# Designing a minibinder for an NmrA-like protein

The surface covered by the binder lay on an NmrA-like family protein from Mycobacteroides abscessus. It comprised the edge of a β-sheet, flanking helices with both hydrophobic and charged side chains, and a neighboring region of loops. The 65-residue minibinder paired its second strand with the sheet edge, laid its helix against a target helix, and extended its C-terminal tail toward the loops.

Target sequence: MNQSAREGVTRLVALSAINCDDDFSRQPSRFRGDRNKEVEQYAAGSGLQWVSLRPTVFASNFLGMWGTQLQAGDVVRGPHAAASAAPIADSDISEVAARALLTDELLGQRIPLTGPQAFTNAGLVAVLGDVLGRPLEYQQVSDDLVRQRFGRLGFPAGFADAYLAMQAATVTEPAIVTHDVDRILGRPAETFASWANRFRTRFAPAEFAAQKG

Starting binder: KKRYRIYYFRFNNNLVLRLPEVDDDDDPTESAIEIDDDNDEEKVKKFVSKVLKEYKENNFFFYFI

Every effect on binding described here came from computation rather than experiment, as did every structure. Each candidate was made from the running best and compared with it, and its changes were carried forward only if it took over that place.

## The strand pairing and the helix face

The first candidate changed binder asparagine 13 to histidine, arginine 18 to asparagine and aspartate 40 to lysine, and was predicted to be tolerated. His13 stayed against target Gly33 but gave up the hydrogen bond to target Asp34. The shorter Asn18 reached target Val9 but no longer Leu12, while Lys40 leaned on target Leu102. These differences may have been minor or may have cancelled.

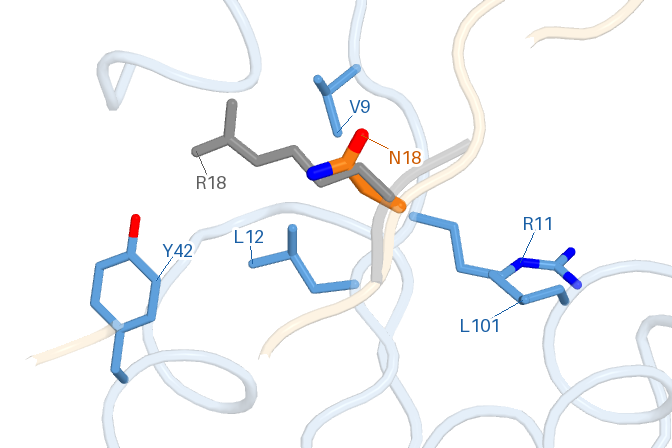
Arginine 18 to asparagine, with the old side chain gray, the new one orange, and target Val9, Arg11, Leu12, Tyr42 and Leu101 blue. Throughout, dashed lines are the polar contacts of just the one model drawn; only those that persist from model to model count as bonds in the text.

Changing lysine 45 to arginine and phenylalanine 60 to leucine left predicted binding about the same. Arg45 still lay against target Ser94 and Glu95, though without the salt bridge to Glu95, so preserving a charge did not preserve its pairing. Binder position 60 only grazed the target with either side chain.

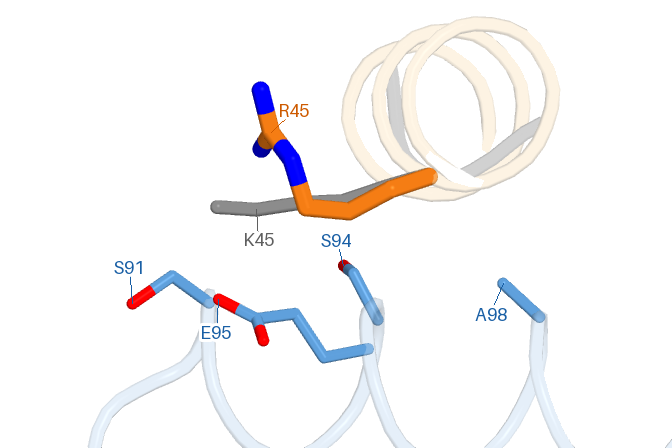
Lysine 45 to arginine, with target Ser91, Ser94, Glu95 and Ala98.

Valine 44 to leucine, with phenylalanine 62 to histidine, was predicted to be neutral. The longer Leu44 added target Leu101 to its contacts with Ala98 and Leu102, but binder Val48 lost target Ala97, which suggests that packing was merely redistributed. Binder position 62 stayed peripheral, and the backbone of neighboring Phe61 gained a hydrogen bond to target Arg32.

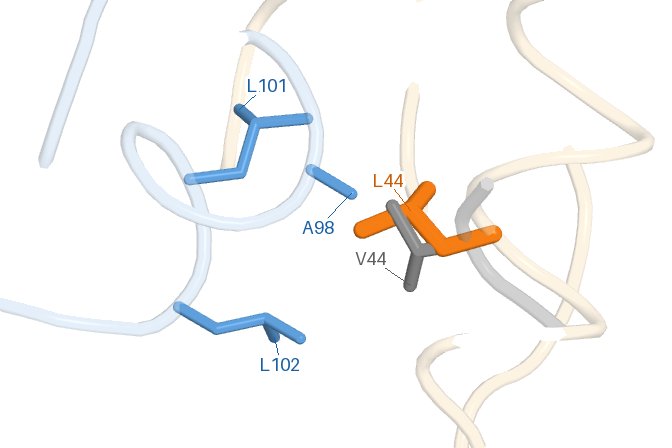
Valine 44 to leucine, with target Ala98, Leu101 and Leu102.

The next candidate combined lysine 45 to glutamate, phenylalanine 61 to leucine and isoleucine 65 to valine, with no clear predicted gain or loss. Glu45 replaced the salt bridge to target Glu95 with a close approach of like charges, but hydrogen-bonded to target Ser94 as binder Ser49 ceased to do so. The smaller Leu61 and Val65 lost target Leu153 and Met166, respectively. The salt bridge again appeared dispensable.

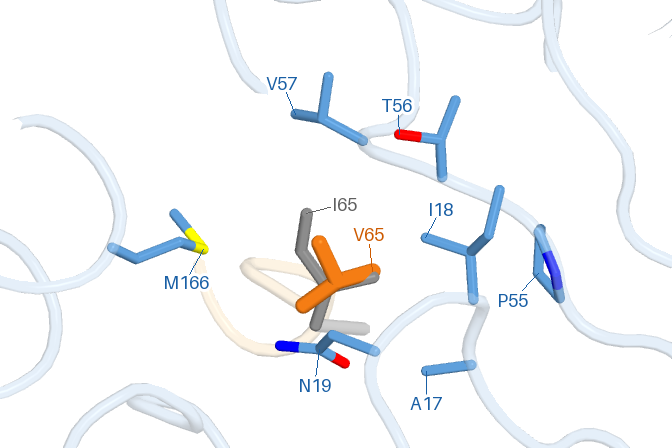
Isoleucine 65 to valine, with target Ala17, Ile18, Asn19, Pro55, Thr56, Val57 and Met166.

Phenylalanine 9 to alanine, leucine 17 to glutamate and asparagine 59 to leucine together were predicted to be damaging. The complex could not be modelled reliably, so only the old contacts offered clues. Binder Phe9 had rested on target Tyr42, and binder Leu17 on target Leu101, while Asn59 had hardly engaged. Removing a ring and putting a charge against a hydrophobic surface were both plausible causes, but neither was tested alone.

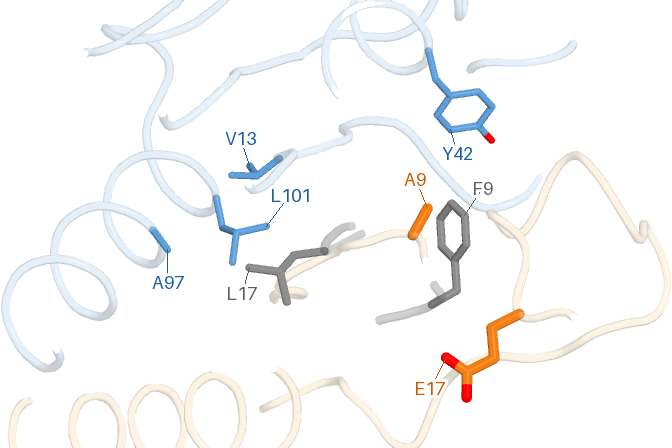
Phenylalanine 9 to alanine and leucine 17 to glutamate, superimposed on the earlier design's pose, with target Val13, Tyr42, Ala97 and Leu101.

On its own, leucine 15 to tyrosine made a poorer predicted binder. Binder Leu15 had met the target's own Leu15 through both backbone hydrogen bonding and side-chain packing. No dependable placement emerged for the variant, but the larger, more polar ring may have fitted badly where the strands joined.

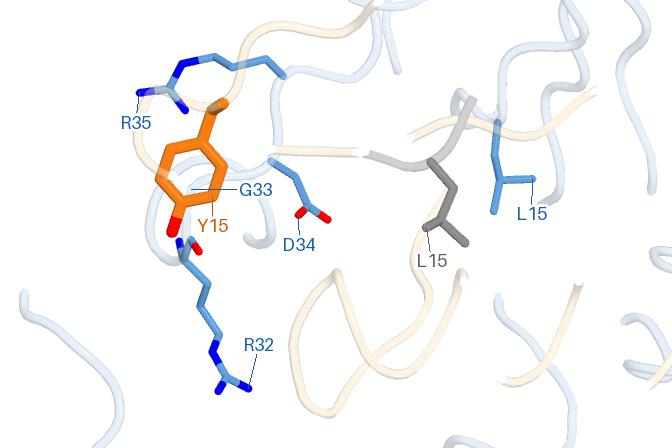
Leucine 15 to tyrosine, superimposed on the earlier design's pose, with target Leu15, Arg32, Gly33, Asp34 and Arg35.

## The loops and the hydrophobic patch

Phenylalanine 11 to tyrosine, asparagine 13 to glycine and phenylalanine 64 to leucine were predicted to be tolerated as a set. Tyr11 kept the ring's contacts with target Glu38, Val39 and Tyr42. Gly13 lost the hydrogen bond to target Asp34, and binder position 64 went from glancing contacts to none that persisted. Neither loop side chain seemed to contribute much at this stage.

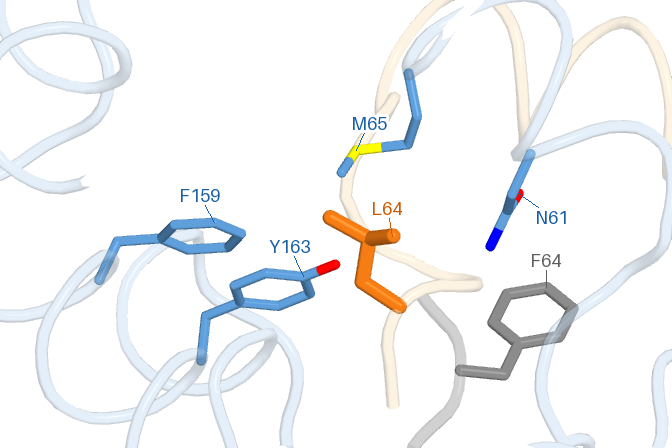
Phenylalanine 64 to leucine, with the old binder superimposed on the new pose and target Asn61, Met65, Phe159 and Tyr163 drawn.

Aspartate 40 to valine and isoleucine 65 to asparagine brought a predicted gain, and this candidate replaced the starting design as the running best. Val40 settled against target Leu102, which the aspartate had only brushed, and binder Tyr4 joined it there. Asn65 gave up target Met166 but formed hydrogen bonds to target Asn19 and the backbone of Pro55 and Thr56. Each change plausibly suited its surroundings, nonpolar in one case and polar in the other, though their shares could not be separated.

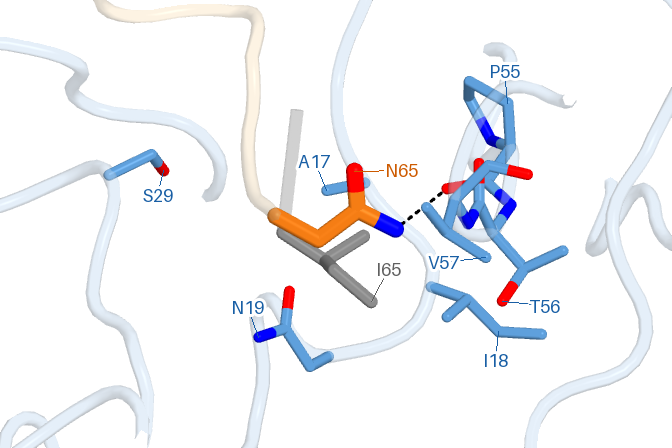
Isoleucine 65 to asparagine, with target Ala17, Ile18, Asn19, Ser29, Pro55, Thr56 and Val57.

Lysine 2 to arginine, glutamate 41 to threonine and leucine 52 to threonine were predicted to destabilize the complex severely, and no trustworthy arrangement was found. Binder Lys2 had made no lasting contact. Glu41, however, had formed a salt bridge with target Arg99 and touched Leu102, and binder Leu52 had covered target Ile93 and Ser94. Threonine is short and favors helices less, so it may have weakened both these contacts and the helix presenting them.

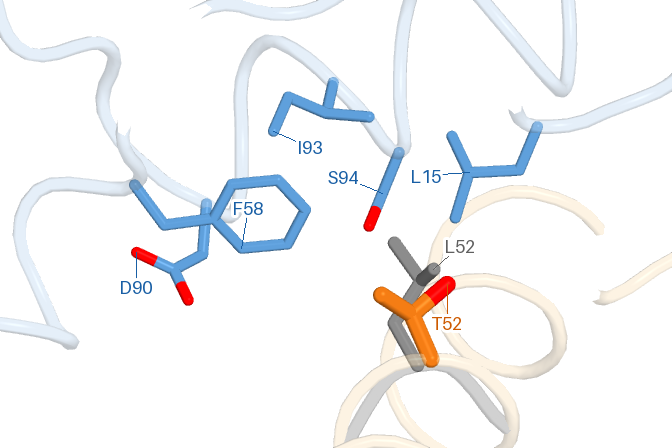
Leucine 52 to threonine, with target Leu15, Phe58, Asp90, Ile93 and Ser94.

The single change of leucine 17 to phenylalanine was predicted to be advantageous and was carried forward. Phe17 retained the backbone pairing with target Val13 and the contact with target Leu101, while binder Val48 regained target Ala97, a contact lost in the previous running best. Since position 17 kept the same partners, the likely explanation is that the ring filled this hydrophobic space more completely. That reading also fits the predicted loss in the candidate containing Glu17.

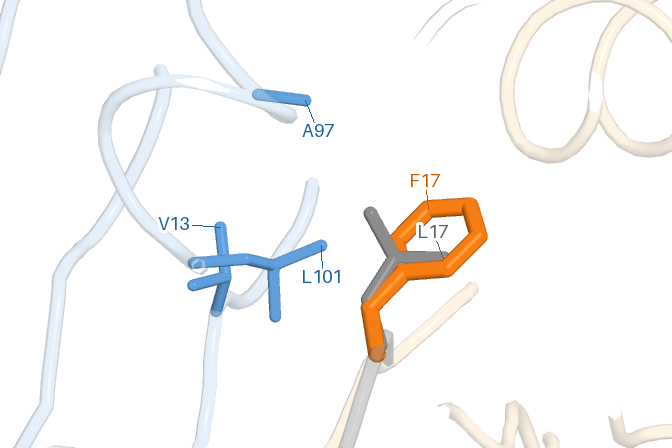
Leucine 17 to phenylalanine, with target Val13, Ala97 and Leu101.

## The rim of the interface

Valine 40 to tryptophan, phenylalanine 62 to glutamine and phenylalanine 64 to leucine produced little predicted difference. Trp40 kept target Leu102 and reached Met1, Gln3 and Arg6 at the target's N-terminus. In the running best, binder Phe62 now lay against target Asn61, Met65, Phe150 and Phe155, and Phe64 against target Tyr163. Their replacements largely lost these contacts, so gains at one site may have offset losses at the other.

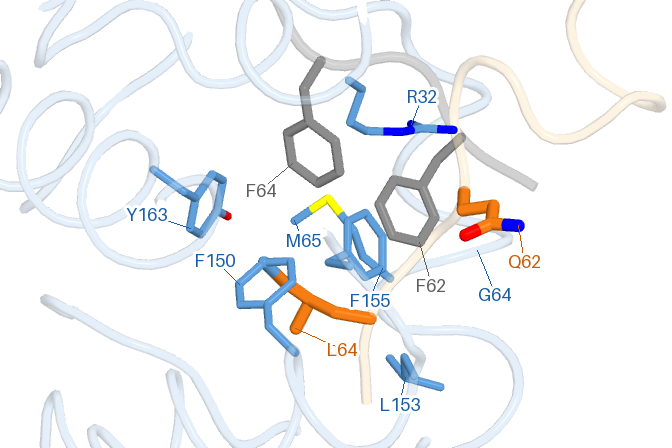
Phenylalanine 62 to glutamine and phenylalanine 64 to leucine, with target Arg32, Gly64, Met65, Phe150, Leu153, Phe155 and Tyr163.

Tyrosine 4 to tryptophan was predicted to be tolerated. Either ring rested on target Leu102, and the larger one found no additional partner.

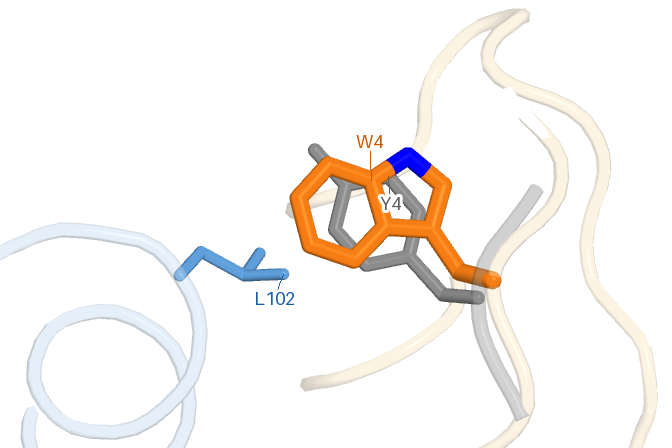
Tyrosine 4 to tryptophan, with target Leu102.

With lysine 56 to tyrosine, predicted binding held steady. The lysine's hydrogen bonds to target Ser60 and Asn61 gave way to ring packing against target Phe58, apparently an even exchange.

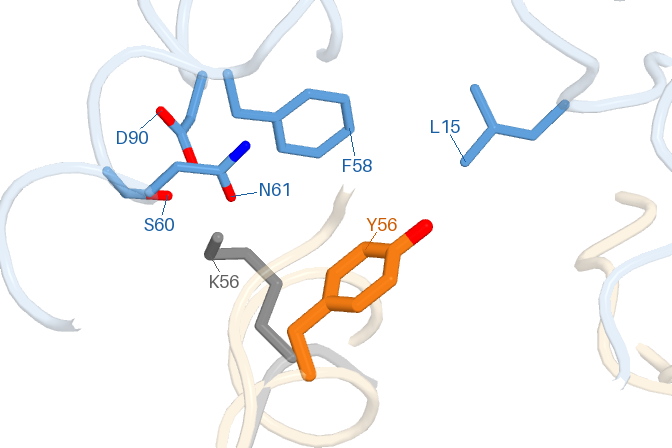
Lysine 56 to tyrosine, with target Leu15, Phe58, Ser60, Asn61 and Asp90.

## The strands and the aromatic tail

Phenylalanine 11 to tyrosine, valine 16 to leucine and phenylalanine 64 to valine led to a predicted loss. Tyr11 again kept its contacts. Leu16 extended beyond target Leu12 to Ala14, Val39 and Tyr42, while binder Phe9 lost its hold on target Leu12 and Tyr42. Val64 touched target Phe159 and Tyr163 but lacked the former backbone hydrogen bond to target Ser29. The leucine may have crowded out Phe9, although the tail could also have contributed. A residue's new contacts have to be weighed against what its neighbors lose.

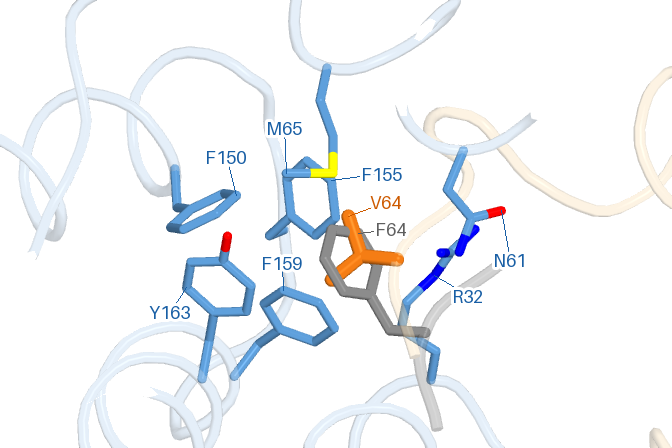
Phenylalanine 64 to valine, with target Arg32, Asn61, Met65, Phe150, Phe155, Phe159 and Tyr163.

The candidate carrying phenylalanine 9 to leucine, leucine 15 to tyrosine and valine 44 to alanine was a far poorer predicted binder. Leu9 lost target Leu12 and scarcely reached Tyr42. Tyr15 preserved the backbone pairing with target Leu15 but not the side-chain packing, and Ala44 kept target Ala98 while losing Leu102. Hydrophobic contact thus thinned on both strands and the helix, which probably explains the size of the effect. Only the tyrosine had also been predicted to be damaging alone.

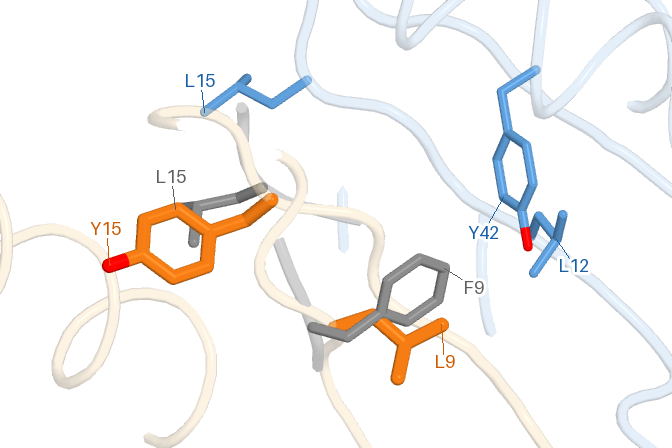
Leucine 15 to tyrosine and phenylalanine 9 to leucine, with target Leu12, Leu15 and Tyr42.

Proline 20 to glutamate, phenylalanine 62 to alanine and tyrosine 63 to phenylalanine were predicted to stabilize the complex, and all entered the running best. Glu20 lay against target Thr10, which the proline had only skimmed. Nearby, binder Glu21 gained backbone pairing with target Val9, and binder Leu19 reached target Leu102. Proline restricts the backbone and lacks an amide hydrogen, so its removal may have let the strand pair more regularly. In the tail, Ala62 surrendered most of the old ring's contacts, while Phe63 exchanged a backbone hydrogen bond to target Asn61 for packing against target Leu15 and Phe58. The strand, the tail or both could have supplied the benefit.

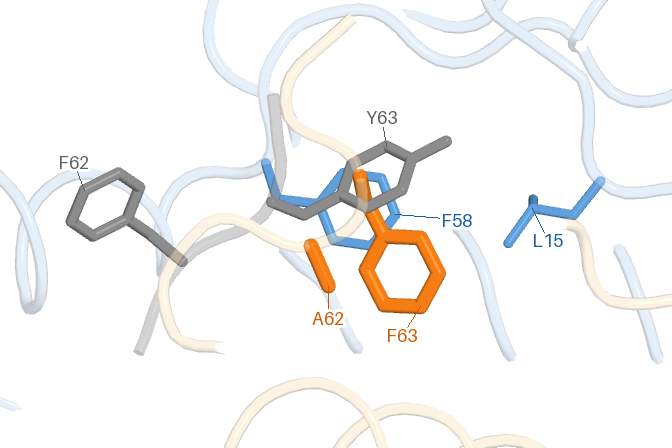
Phenylalanine 62 to alanine and tyrosine 63 to phenylalanine, with the old binder superimposed on the new pose and target Leu15 and Phe58 drawn.

Tyrosine 4 to tryptophan, this time with aspartate 37 to glutamate, was predicted to be neutral. Trp4 no longer held onto target Leu102, and neither acidic residue at binder position 37 engaged the target consistently. Contacts in the binder's loops came and went without an evident net effect.

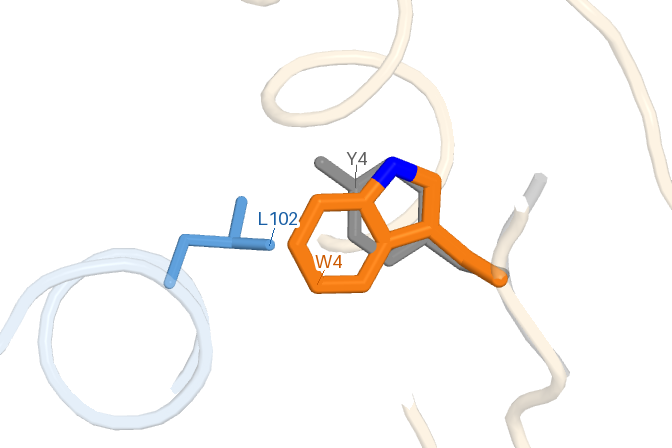
Tyrosine 4 to tryptophan, shown with target Leu102.

## The whole interface

The best design overall carried aspartate 40 to valine, isoleucine 65 to asparagine, leucine 17 to phenylalanine, proline 20 to glutamate, phenylalanine 62 to alanine and tyrosine 63 to phenylalanine. It was a far better predicted binder than the starting design, and its interface was modelled with confidence.

Final binder: KKRYRIYYFRFNNNLVFRLEEVDDDDDPTESAIEIDDDNVEEKVKKFVSKVLKEYKENNFFAFFN

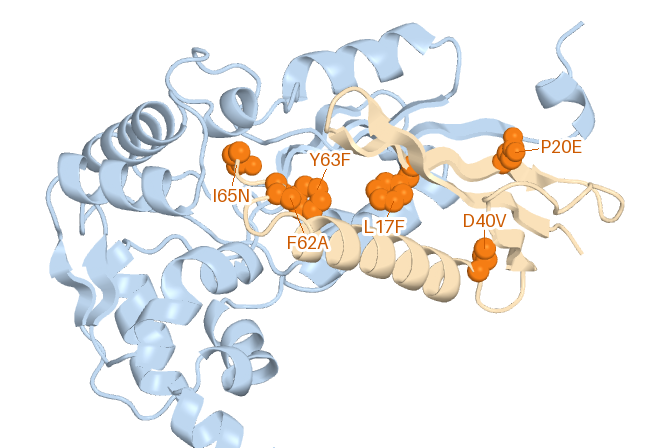
The whole final complex, with the target pale blue, the binder pale orange, and side chains that differ from the start as orange spheres.

The predictions favored a binder strand that paired with the target's sheet through positions 15, 17, 19 and 21, supported by well-fitted hydrophobic side chains. Phenylalanine at 17, against target Leu101, was the only improvement isolated by a single change. Leucine was preferred to tyrosine at 15, and the favored designs kept aromatic rings at 9 and 11 against target Tyr42, with a compact valine at 16.

Along the binder helix, the predictions favored nonpolar residues at 40, 44 and 48 facing the target patch from Ala97 to Leu102, with Glu41 opposite target Arg99 and Leu52 retained. Glutamate in place of proline at 20, phenylalanine at 63 and a hydrogen-bonding asparagine at 65 each belonged to an advantageous combination. Binder positions 4, 13, 45, 56 and 62 accepted varied side chains.

The predictions argued most directly against tyrosine at 15. On the less certain evidence of combined changes, they also disfavored a smaller residue at 9, a charge at 17, extra bulk at 16, alanine at 44 and threonines at 41 and 52.